A glutamate on one of the target's helices stood out at this site, with a lysine and two tyrosines of the starting antibody's light chain gathered around it. The target was an antibiotic biosynthesis monooxygenase family protein from Rhodobacterales, and the binder was an Fv. All structures and binding outcomes here were computed, and none was measured.

Target: MTKAAEIVTFRLKPEATPDAFRAAMDTMQPFVDRHGGVISRTLSCDDTGLWTDHILWESLEAAQSLAAQFMEAPETQAARDLIDGPTVEMRHAMVHMQKG

Starting Fv, numbered sequentially along each chain: VH: EVQLVESGGGLVQPDGSLRLSCAVSGYKDIYWVSLNWIRQTPGKGLEWVASVLGNLGTFYNPSVKGRITISRDGSKNTFYLQMNSLRAEDTAVYYCAKYGVLPDGSVDDVWGQGTLVTVSS VL: DIQLTQSPSSLSASVGDRVTITCRASKSIYKYKYNYLNWYQQKPGRAPKLLIYAADNLQSGVPSRFSGSGSGTHFTLTISSLQPEDFATYYCQQRYPYSWTFGQGTKVEIK

Structure prediction before any mutation:
């Protein structure tokens, strides 16, 4: 089964802080853990304020399944309230090489 | 309490165009709303037409791809279904529906009342 | 790509009867511990109403005479004792991962 990368980029609303956003992302984690299929997840932010949520999934199907279960989940509400929705971009890519 | 209200249906000539609207209330940021257009004819039952799944993108039934476009306007809390090159088989009641799987696995399922589109013959 | 086939297409029954409707999926819709199969009831002139979600869970506000069972490719909706308000058309529906598919419907009529 071929692994898939999910890459999500976005900006936060002007009133949001990184600490509040990280806390909001933490509240989603138990749901993600129960669903399964995540191999690794890295959340980063560059010096322009562009956030990247890079998720390595065991399959594209796993990523799609979580999206179908998650998009309006109450645990995602805190993060959704802080993210500037129109700035969100998401893509899936099949993994060809992973080291580390 | 989320409510959905469709509008914009009516009588249209073959090969014509029509834009349907789905006004969403009870929700603050429609960029996070997953919204679906479902249509129904007596002979075909329920048929999925198109969806906007939050910021994941737009998805279309192959039978309507190329003729139908779904979009949204966050300033008006409204989703749109643009239908072009209409055919007799597009005659149906069109519903918008919000659908989501909650963390406990349950479904949040809300439908509008429907709007009738009639393509004259 | 996933097709749902309901059986029967219609049936006639009396109040108090036990009614069973089946739905078969062309591919498994059990993914990551979740069956993506729902059951809807629709009365004329009304939008569909969700009865059963995830194959066997009763939606809030739906009477306990309704139940669902099955997994993967075979699913069943049961009405244990049919009531006058239950004469309607029933649809199975799936949503995996992003497209929707409905069964063709089962009309339950008064005998």
């Amino acid at each position: 089964m071929t692994k898939a990368a999910e890459i999500v980029t976005f900006r936060l609303k002007p009133e949001a802080t990184p600490d509040a956003f990280r806390a909001a992302m933490d509240t989603m984690q138990p749901f993600v853990d129960r669903h399964g299929g995540v191999i690794s997840r890295t959340l980063s932010c560059d010096d322009t304020g562009l956030w990247t949520d890079h998720i390595l999934w065991e399959s594209l199907e796993a990523a799609q399944s979580l999206a179908a279960q998650f998009m309006e989940a109450p645990e995602t509400q805190a993060a959704r309230d802080l993210i500037d929705g129109p700035t969100v971009e998401m893509r899936h890519a099949m993994v060809h090489m992973q080291k580390g | 309490e989320v409510q959905l209200v469709e509008s914009g249906g009516g009588l249209v000539q073959p090969d014509g165009s029509l834009r349907l609207s789905c006004a969403v209330s009870g929700y603050k940021d429609i960029y996070w709303v997953s919204l679906n257009w479902i249509r129904q004819t007596p002979g075909k039952g329920l048929e999925w037409v198109a969806s906007v799944l939050g910021n994941l993108g737009t998805f279309y039934n192959p039978s309507v791809k190329g003729r139908i476009t779904i979009s949204r306007d966050g300033s008006k809390n409204t989703f749109y279904l643009q239908m072009n090159s209409l055919r007799a088989e597009d005659t149906a009641v069109y519903y918008c529906a919000k659908y989501g799987v909650l963390p406990d696995g349950s479904v949040d399922d809300v439908w509008g009342q429907g709007t009738l589109v009639t393509v004259s013959s | 790509d996933i097709q749902l086939t309901q059986s029967p297409s219609s049936l006639s029954a009396s109040v108090g009867d036990r009614v069973t409707i089946t739905c078969r999926a062309s591919k498994s819709i059990y993914k990551y511990k979740y069956n993506y199969l729902n059951w809807y009831q629709q009365k004329p002139g009304r939008a569909p109403k969700l009865l059963i979600y995830a194959a066997d869970n009763l939606q809030s506000g739906v009477p306990s005479r309704f139940s669902g069972s099955g997994s993967g490719t075979h699913f069943t909706l049961t009405i244990s004792s049919l009531q006058p308000e239950d004469f309607a058309t029933y649809y199975c529906q799936q949503r995996y991962p992003y497209s929707w598919t409905f069964g063709q419907g089962t009309k339950v009529e008064i005998k």

That glutamate was target E61, met by light-chain K31, Y32 and Y96. Elsewhere, heavy-chain W32 lay against target R80, I83, G85 and V88, and heavy-chain L56 against target A67 and M90.

Computationally, the mutant carrying heavy-chain V101T and light-chain Y36F bound more favorably than the start. In CDR-H3, the valine had only grazed target A73, whereas threonine hydrogen-bonded to the backbone of target M71 and E72 and touched P74. Light-chain F36 gave up hydrogen bonds to target S65 and Q69 but rested on A68 and Q69. This became the working design.

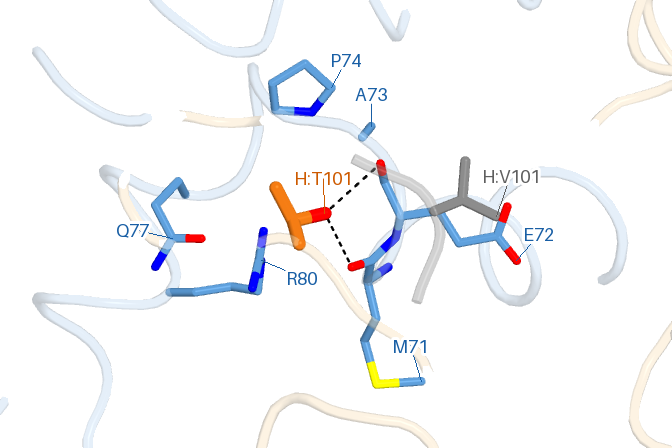
Heavy-chain V101T near target M71, E72 and P74, with the old side chain gray, the new one orange and target residues blue. In every panel, a dashed line is a polar contact in that particular model; the text follows the consensus of the predictions, so the two can differ.

With heavy-chain Y31L and L56Y, predicted affinity fell sharply. The new CDR-H2 tyrosine reached target Q64 and H92, but the pose shifted, and heavy-chain W32 lost its hydrogen bond to the target R80 backbone. Heavy-chain L31 still covered target P86.

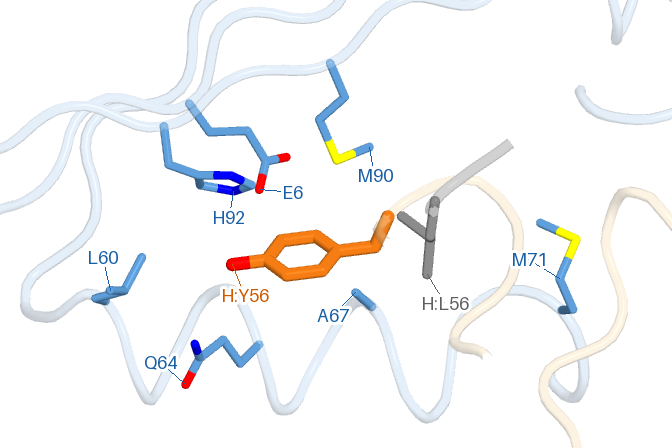
Heavy-chain L56Y near target Q64, A67, M90 and H92.

With heavy-chain G54E and light-chain Y34R, the binder was expected to bind much less tightly. No reliable complex emerged. The glycine had sat near target M71, perhaps with little room to spare, and the tyrosine had contacted target Q69 and hydrogen-bonded to E72.

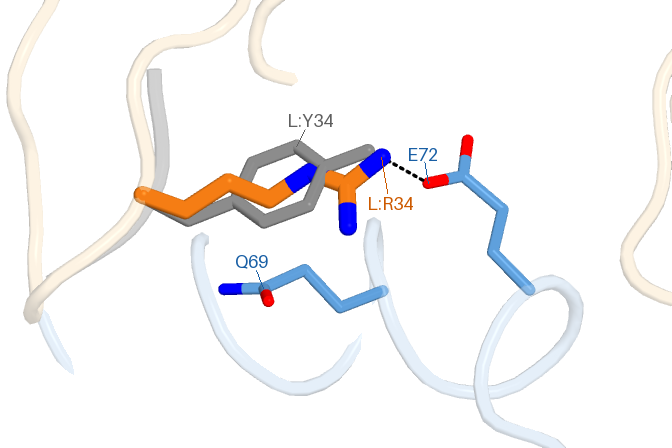
Light-chain Y34R with target Q69 and E72.

Once heavy-chain G54K and light-chain Y98N went in, modelled binding was far looser. Again the Fv could not be placed with confidence. Both charges had now fared badly at heavy-chain 54, suggesting a need for glycine's size or flexibility, though neither was tested alone.

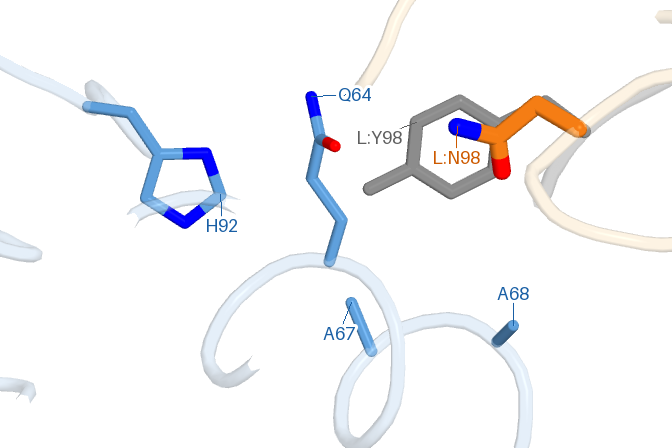
Light-chain Y98N with target Q64, A67, A68 and H92.

The light-chain Y34N and Y98P mutant was computed to bind less favorably than the working design. The shorter asparagine in CDR-L1 lost the hydrogen bond to target E72 and scarcely reached Q69, while the CDR-L3 proline made no lasting contact.

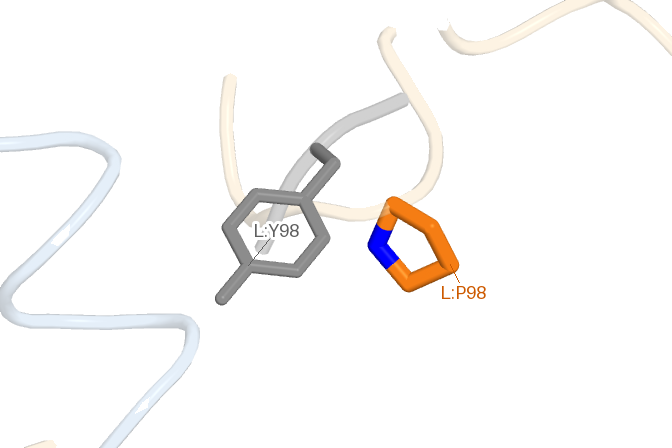
Light-chain Y98P, with no target residue close enough to draw.

Predicted affinity dropped steeply for heavy-chain T101Y with light-chain K33M. Tyrosine did not reproduce threonine's hydrogen bonds to the target M71 and E72 backbone, probably because its hydroxyl sat too far out. Methionine could not replace the lysine's bond to the target R34 backbone.

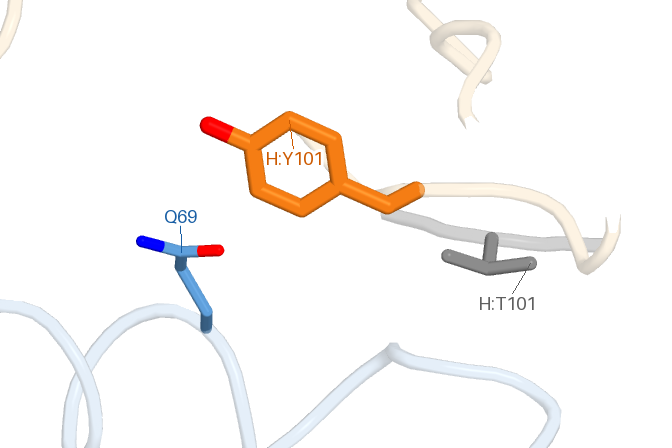
Heavy-chain T101Y with target Q69.

With heavy-chain G100S and light-chain Y98F, the binder was expected to bind about as tightly as before. Phenylalanine settled against target Q64, A67 and A68, which tyrosine had only brushed, and serine found no steady partner. Neither mutation was kept.

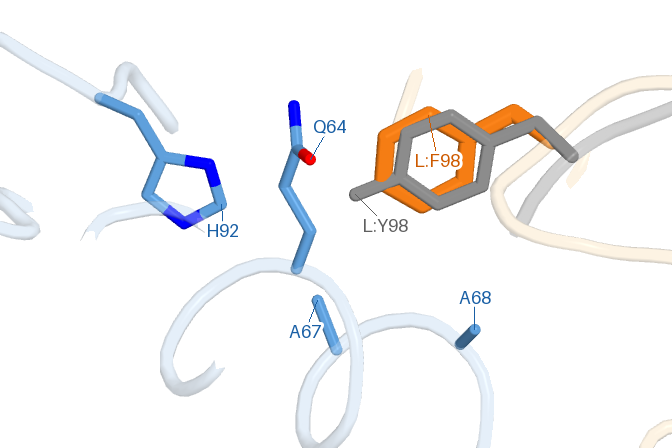
Light-chain Y98F near target Q64, A67 and A68.

After heavy-chain G100I and light-chain P97R, modelled binding was much looser. Both original residues had been at the fringe of contact. Bulkier replacements may have crowded the CDR3 loops, but there was no trustworthy pose to check.

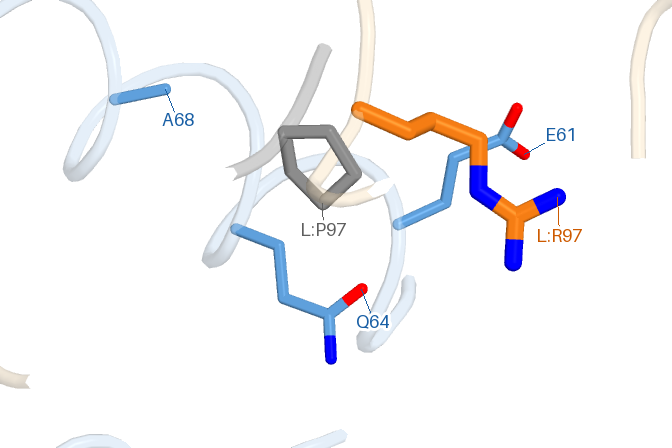
Light-chain P97R with target E61, Q64 and A68.

Computationally, the heavy-chain L56F and Y99G mutant compared favorably with the working design. Phenylalanine kept leucine's contacts with target A67 and M90 and added F70, M71 and V88, a hydrophobic patch well suited to a nonpolar ring. Glycine largely gave up the tyrosine's contact with target E72. The pose shifted, bringing heavy-chain W32 onto target M71 and costing heavy-chain T101 its hydrogen bonds. Both mutations were carried forward.

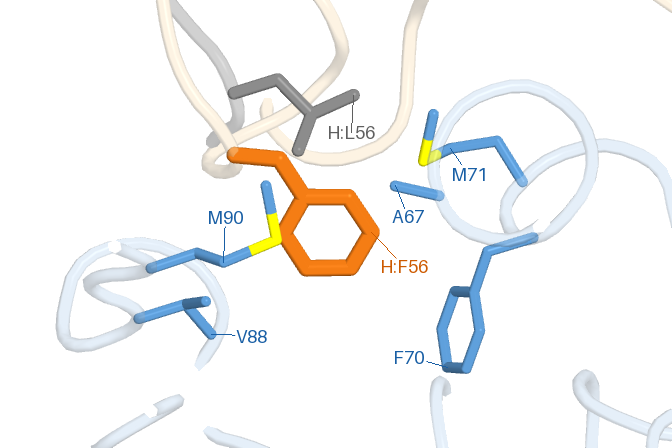
Heavy-chain L56F among target A67, F70, M71, V88 and M90.

The predicted affinity of the heavy-chain F56D and P103Y mutant decreased greatly. Aspartate retained only target M90 and put a charge on the hydrophobic patch. That plausibly outweighed the CDR-H3 tyrosine's new contacts with target H35 and Q69.

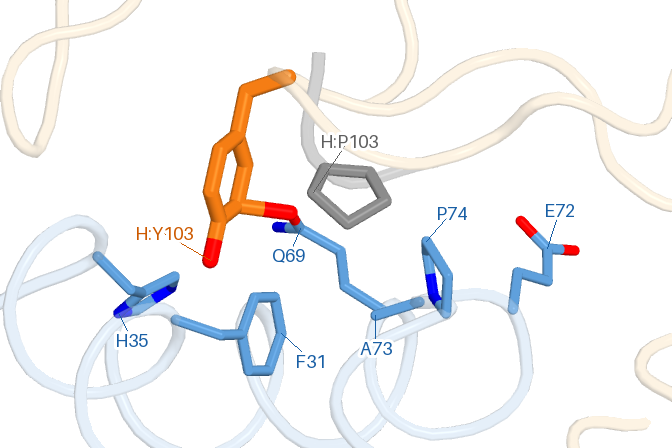
Heavy-chain P103Y near target F31, H35 and Q69.

With heavy-chain L53I and N55I, much weaker binding was expected. Heavy-chain I53 kept target A68 but lost M71. Heavy-chain I55 touched target M71 and V88, but its nonpolar side chain could not supply asparagine's hydrogen bond to the target G85 backbone.

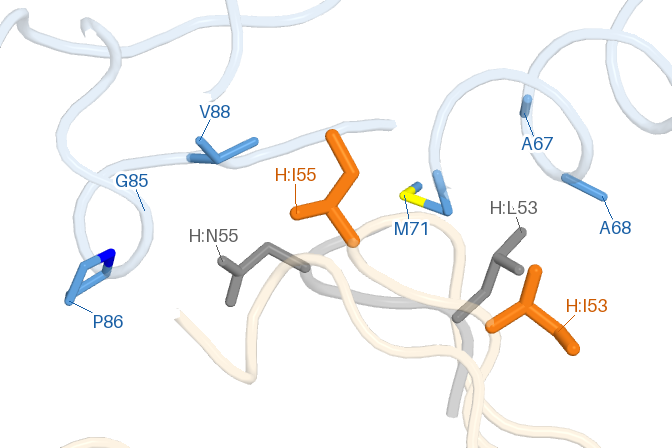
Heavy-chain L53I and N55I near target A68, M71, G85 and V88.

Once heavy-chain Y31I and light-chain Y96W were introduced, the modelled binder held on more loosely. Isoleucine preserved the packing against target G85 and P86. Tryptophan added target Q64 but lost the hydrogen bond to the E61 backbone, and heavy-chain W32 slipped off target V88.

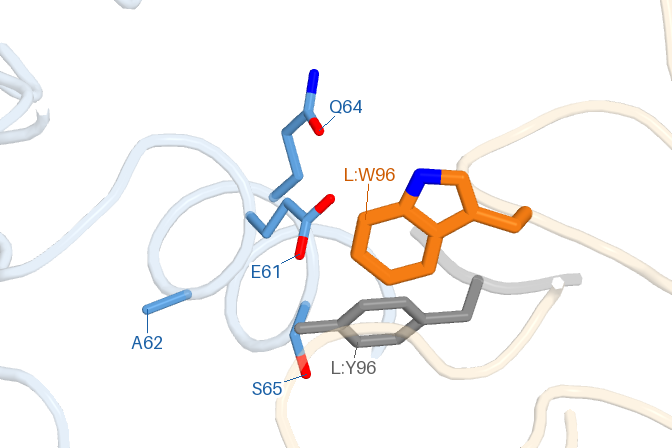
Light-chain Y96W near target E61, Q64 and S65.

The mutant carrying heavy-chain G100Q and D108S was computed to bind more favorably than the working design. Neither new CDR-H3 residue made much contact, but the aspartate had sat near target E72, so relief of charge repulsion was a reasonable explanation. Heavy-chain K28 also gained a salt bridge to target D81. Both mutations joined the working design.

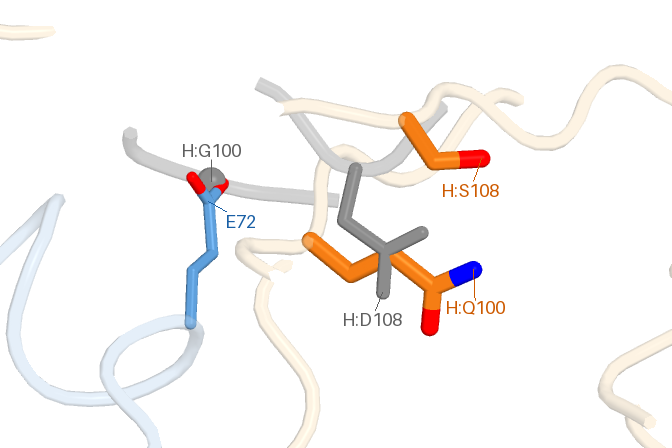
Heavy-chain G100Q and D108S with target E72.

Predicted affinity fell a long way with heavy-chain D29Q and N55D. The asparagine had been hydrogen-bonding to the backbone of target G85, P86 and V88, and aspartate, lacking an amide donor, kept none of this. The glutamine made only glancing contacts, and neighboring CDR-H1 residues lost bonds to target R80 and D81.

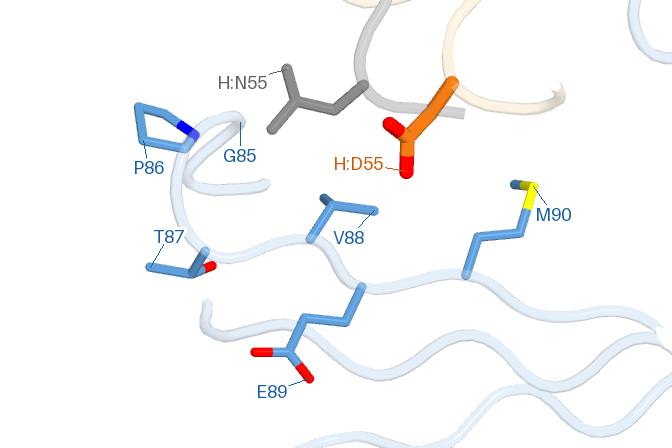
Heavy-chain N55D near target G85, P86, V88 and M90.

With heavy-chain Y31W and G99Y, the binder was expected to bind far less tightly. Tryptophan kept target P86 but lost G85, and the restored tyrosine hardly reached target E72. Heavy-chain K28 lost its salt bridge and N55 some of its hydrogen bonds, hinting at an indirect disturbance.

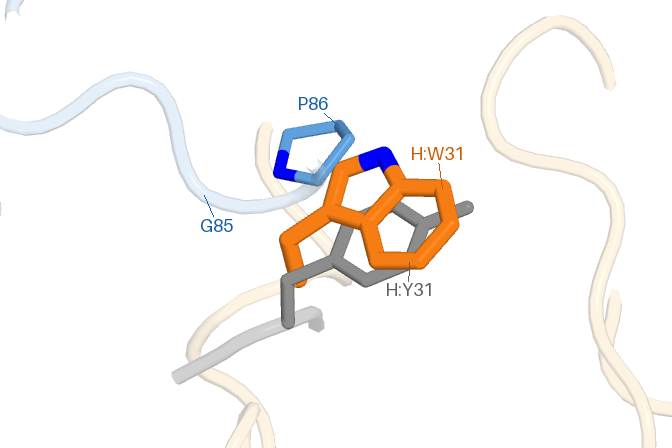
Heavy-chain Y31W beside target G85 and P86.

When heavy-chain Y31W was paired with light-chain F36Y, modelled binding stayed about level with the working design. Tryptophan covered target G85 and P86, and tyrosine hydrogen-bonded to target Q69. This cast suspicion on heavy-chain G99Y in the previous mutant, without proving it responsible. The working design was unchanged.

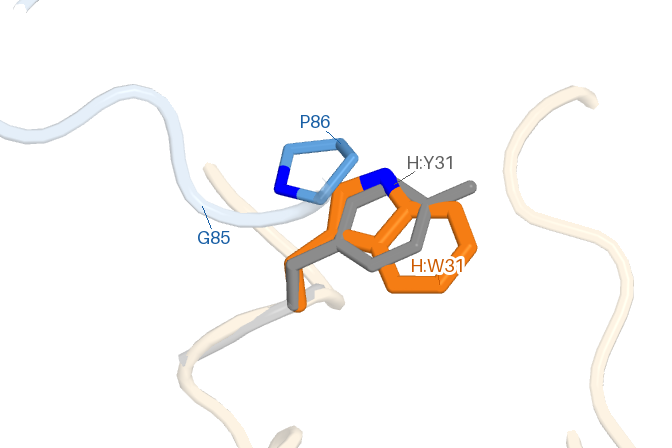
Heavy-chain Y31W in this mutant, with target G85 and P86.

Computationally, the heavy-chain S34N and L102W mutant compared very unfavorably with the working design. Local contacts did not explain it, since asparagine still met target M71 and tryptophan only skimmed target P74. Farther away, heavy-chain Y27, K28 and N55 lost bonds to target R80, D81 and P86, respectively.

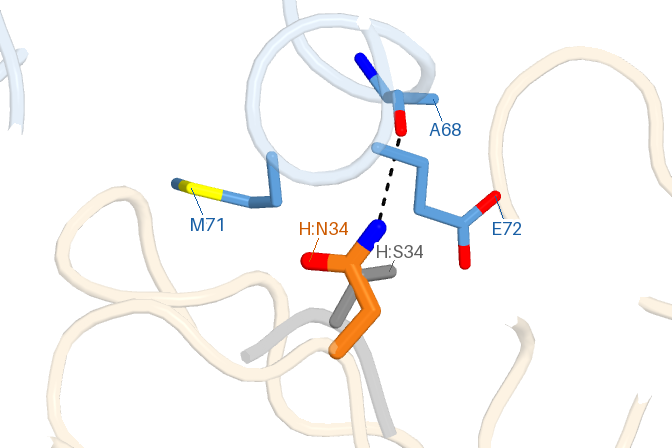
Heavy-chain S34N near target A68, M71 and E72.

Predicted affinity decreased for heavy-chain F56L with Q100E. Leucine no longer reached target F70 or V88, and glutamate placed a negative charge near target E72. Either could have contributed.

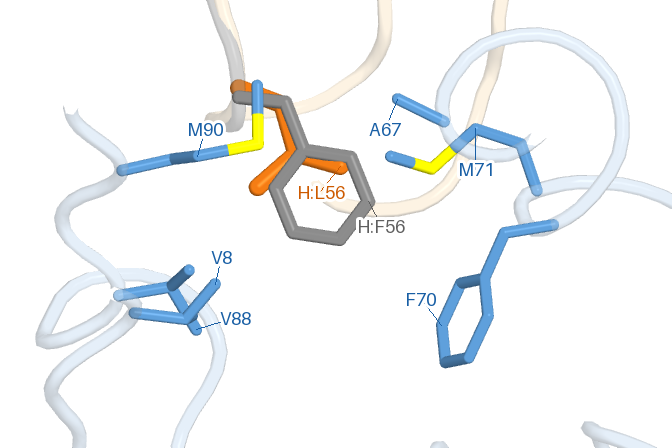
Heavy-chain F56L among target A67, F70, M71, V88 and M90.

The best design overall carried heavy-chain L56F, Y99G, G100Q, V101T and D108S plus light-chain Y36F, and was predicted to bind far better than the start.

Its sequence: VH: EVQLVESGGGLVQPDGSLRLSCAVSGYKDIYWVSLNWIRQTPGKGLEWVASVLGNFGTFYNPSVKGRITISRDGSKNTFYLQMNSLRAEDTAVYYCAKGQTLPDGSVSDVWGQGTLVTVSS VL: DIQLTQSPSSLSASVGDRVTITCRASKSIYKYKYNFLNWYQQKPGRAPKLLIYAADNLQSGVPSRFSGSGSGTHFTLTISSLQPEDFATYYCQQRYPYSWTFGQGTKVEIK

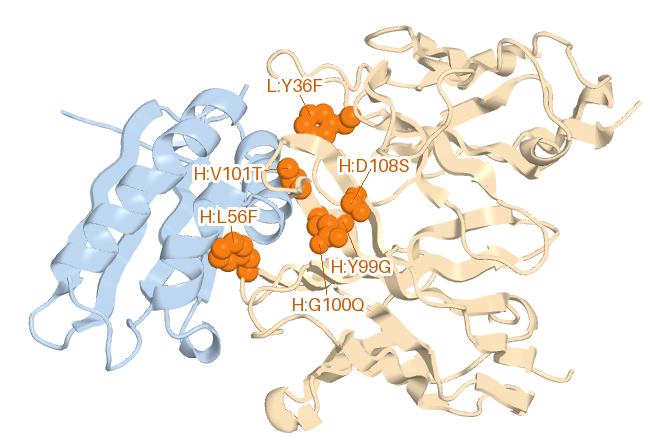
The whole final complex, with the target pale blue, the binder pale orange and side chains that differ from the start as orange spheres.

Because mutations came in pairs, the preferences at single positions remained inferences. The predictions favored aromatic packing around target F70, M71 and V88, supplied by heavy-chain W32 and F56. Mutants with leucine, tyrosine or aspartate at heavy-chain 56 did less well. They also favored compact polar residues facing the target backbone, heavy-chain N55 and T101, while heavy-chain Y27 and K28 engaged target R80 and D81. Light-chain tyrosines 32 and 96 covered the region around target E58 and E61. The things to avoid were acidic residues at heavy-chain 100 and 108 near target E72, charged replacements for heavy-chain G54, loss of the amide at heavy-chain 55, and bulky aromatics at heavy-chain 99 and 101 to 103.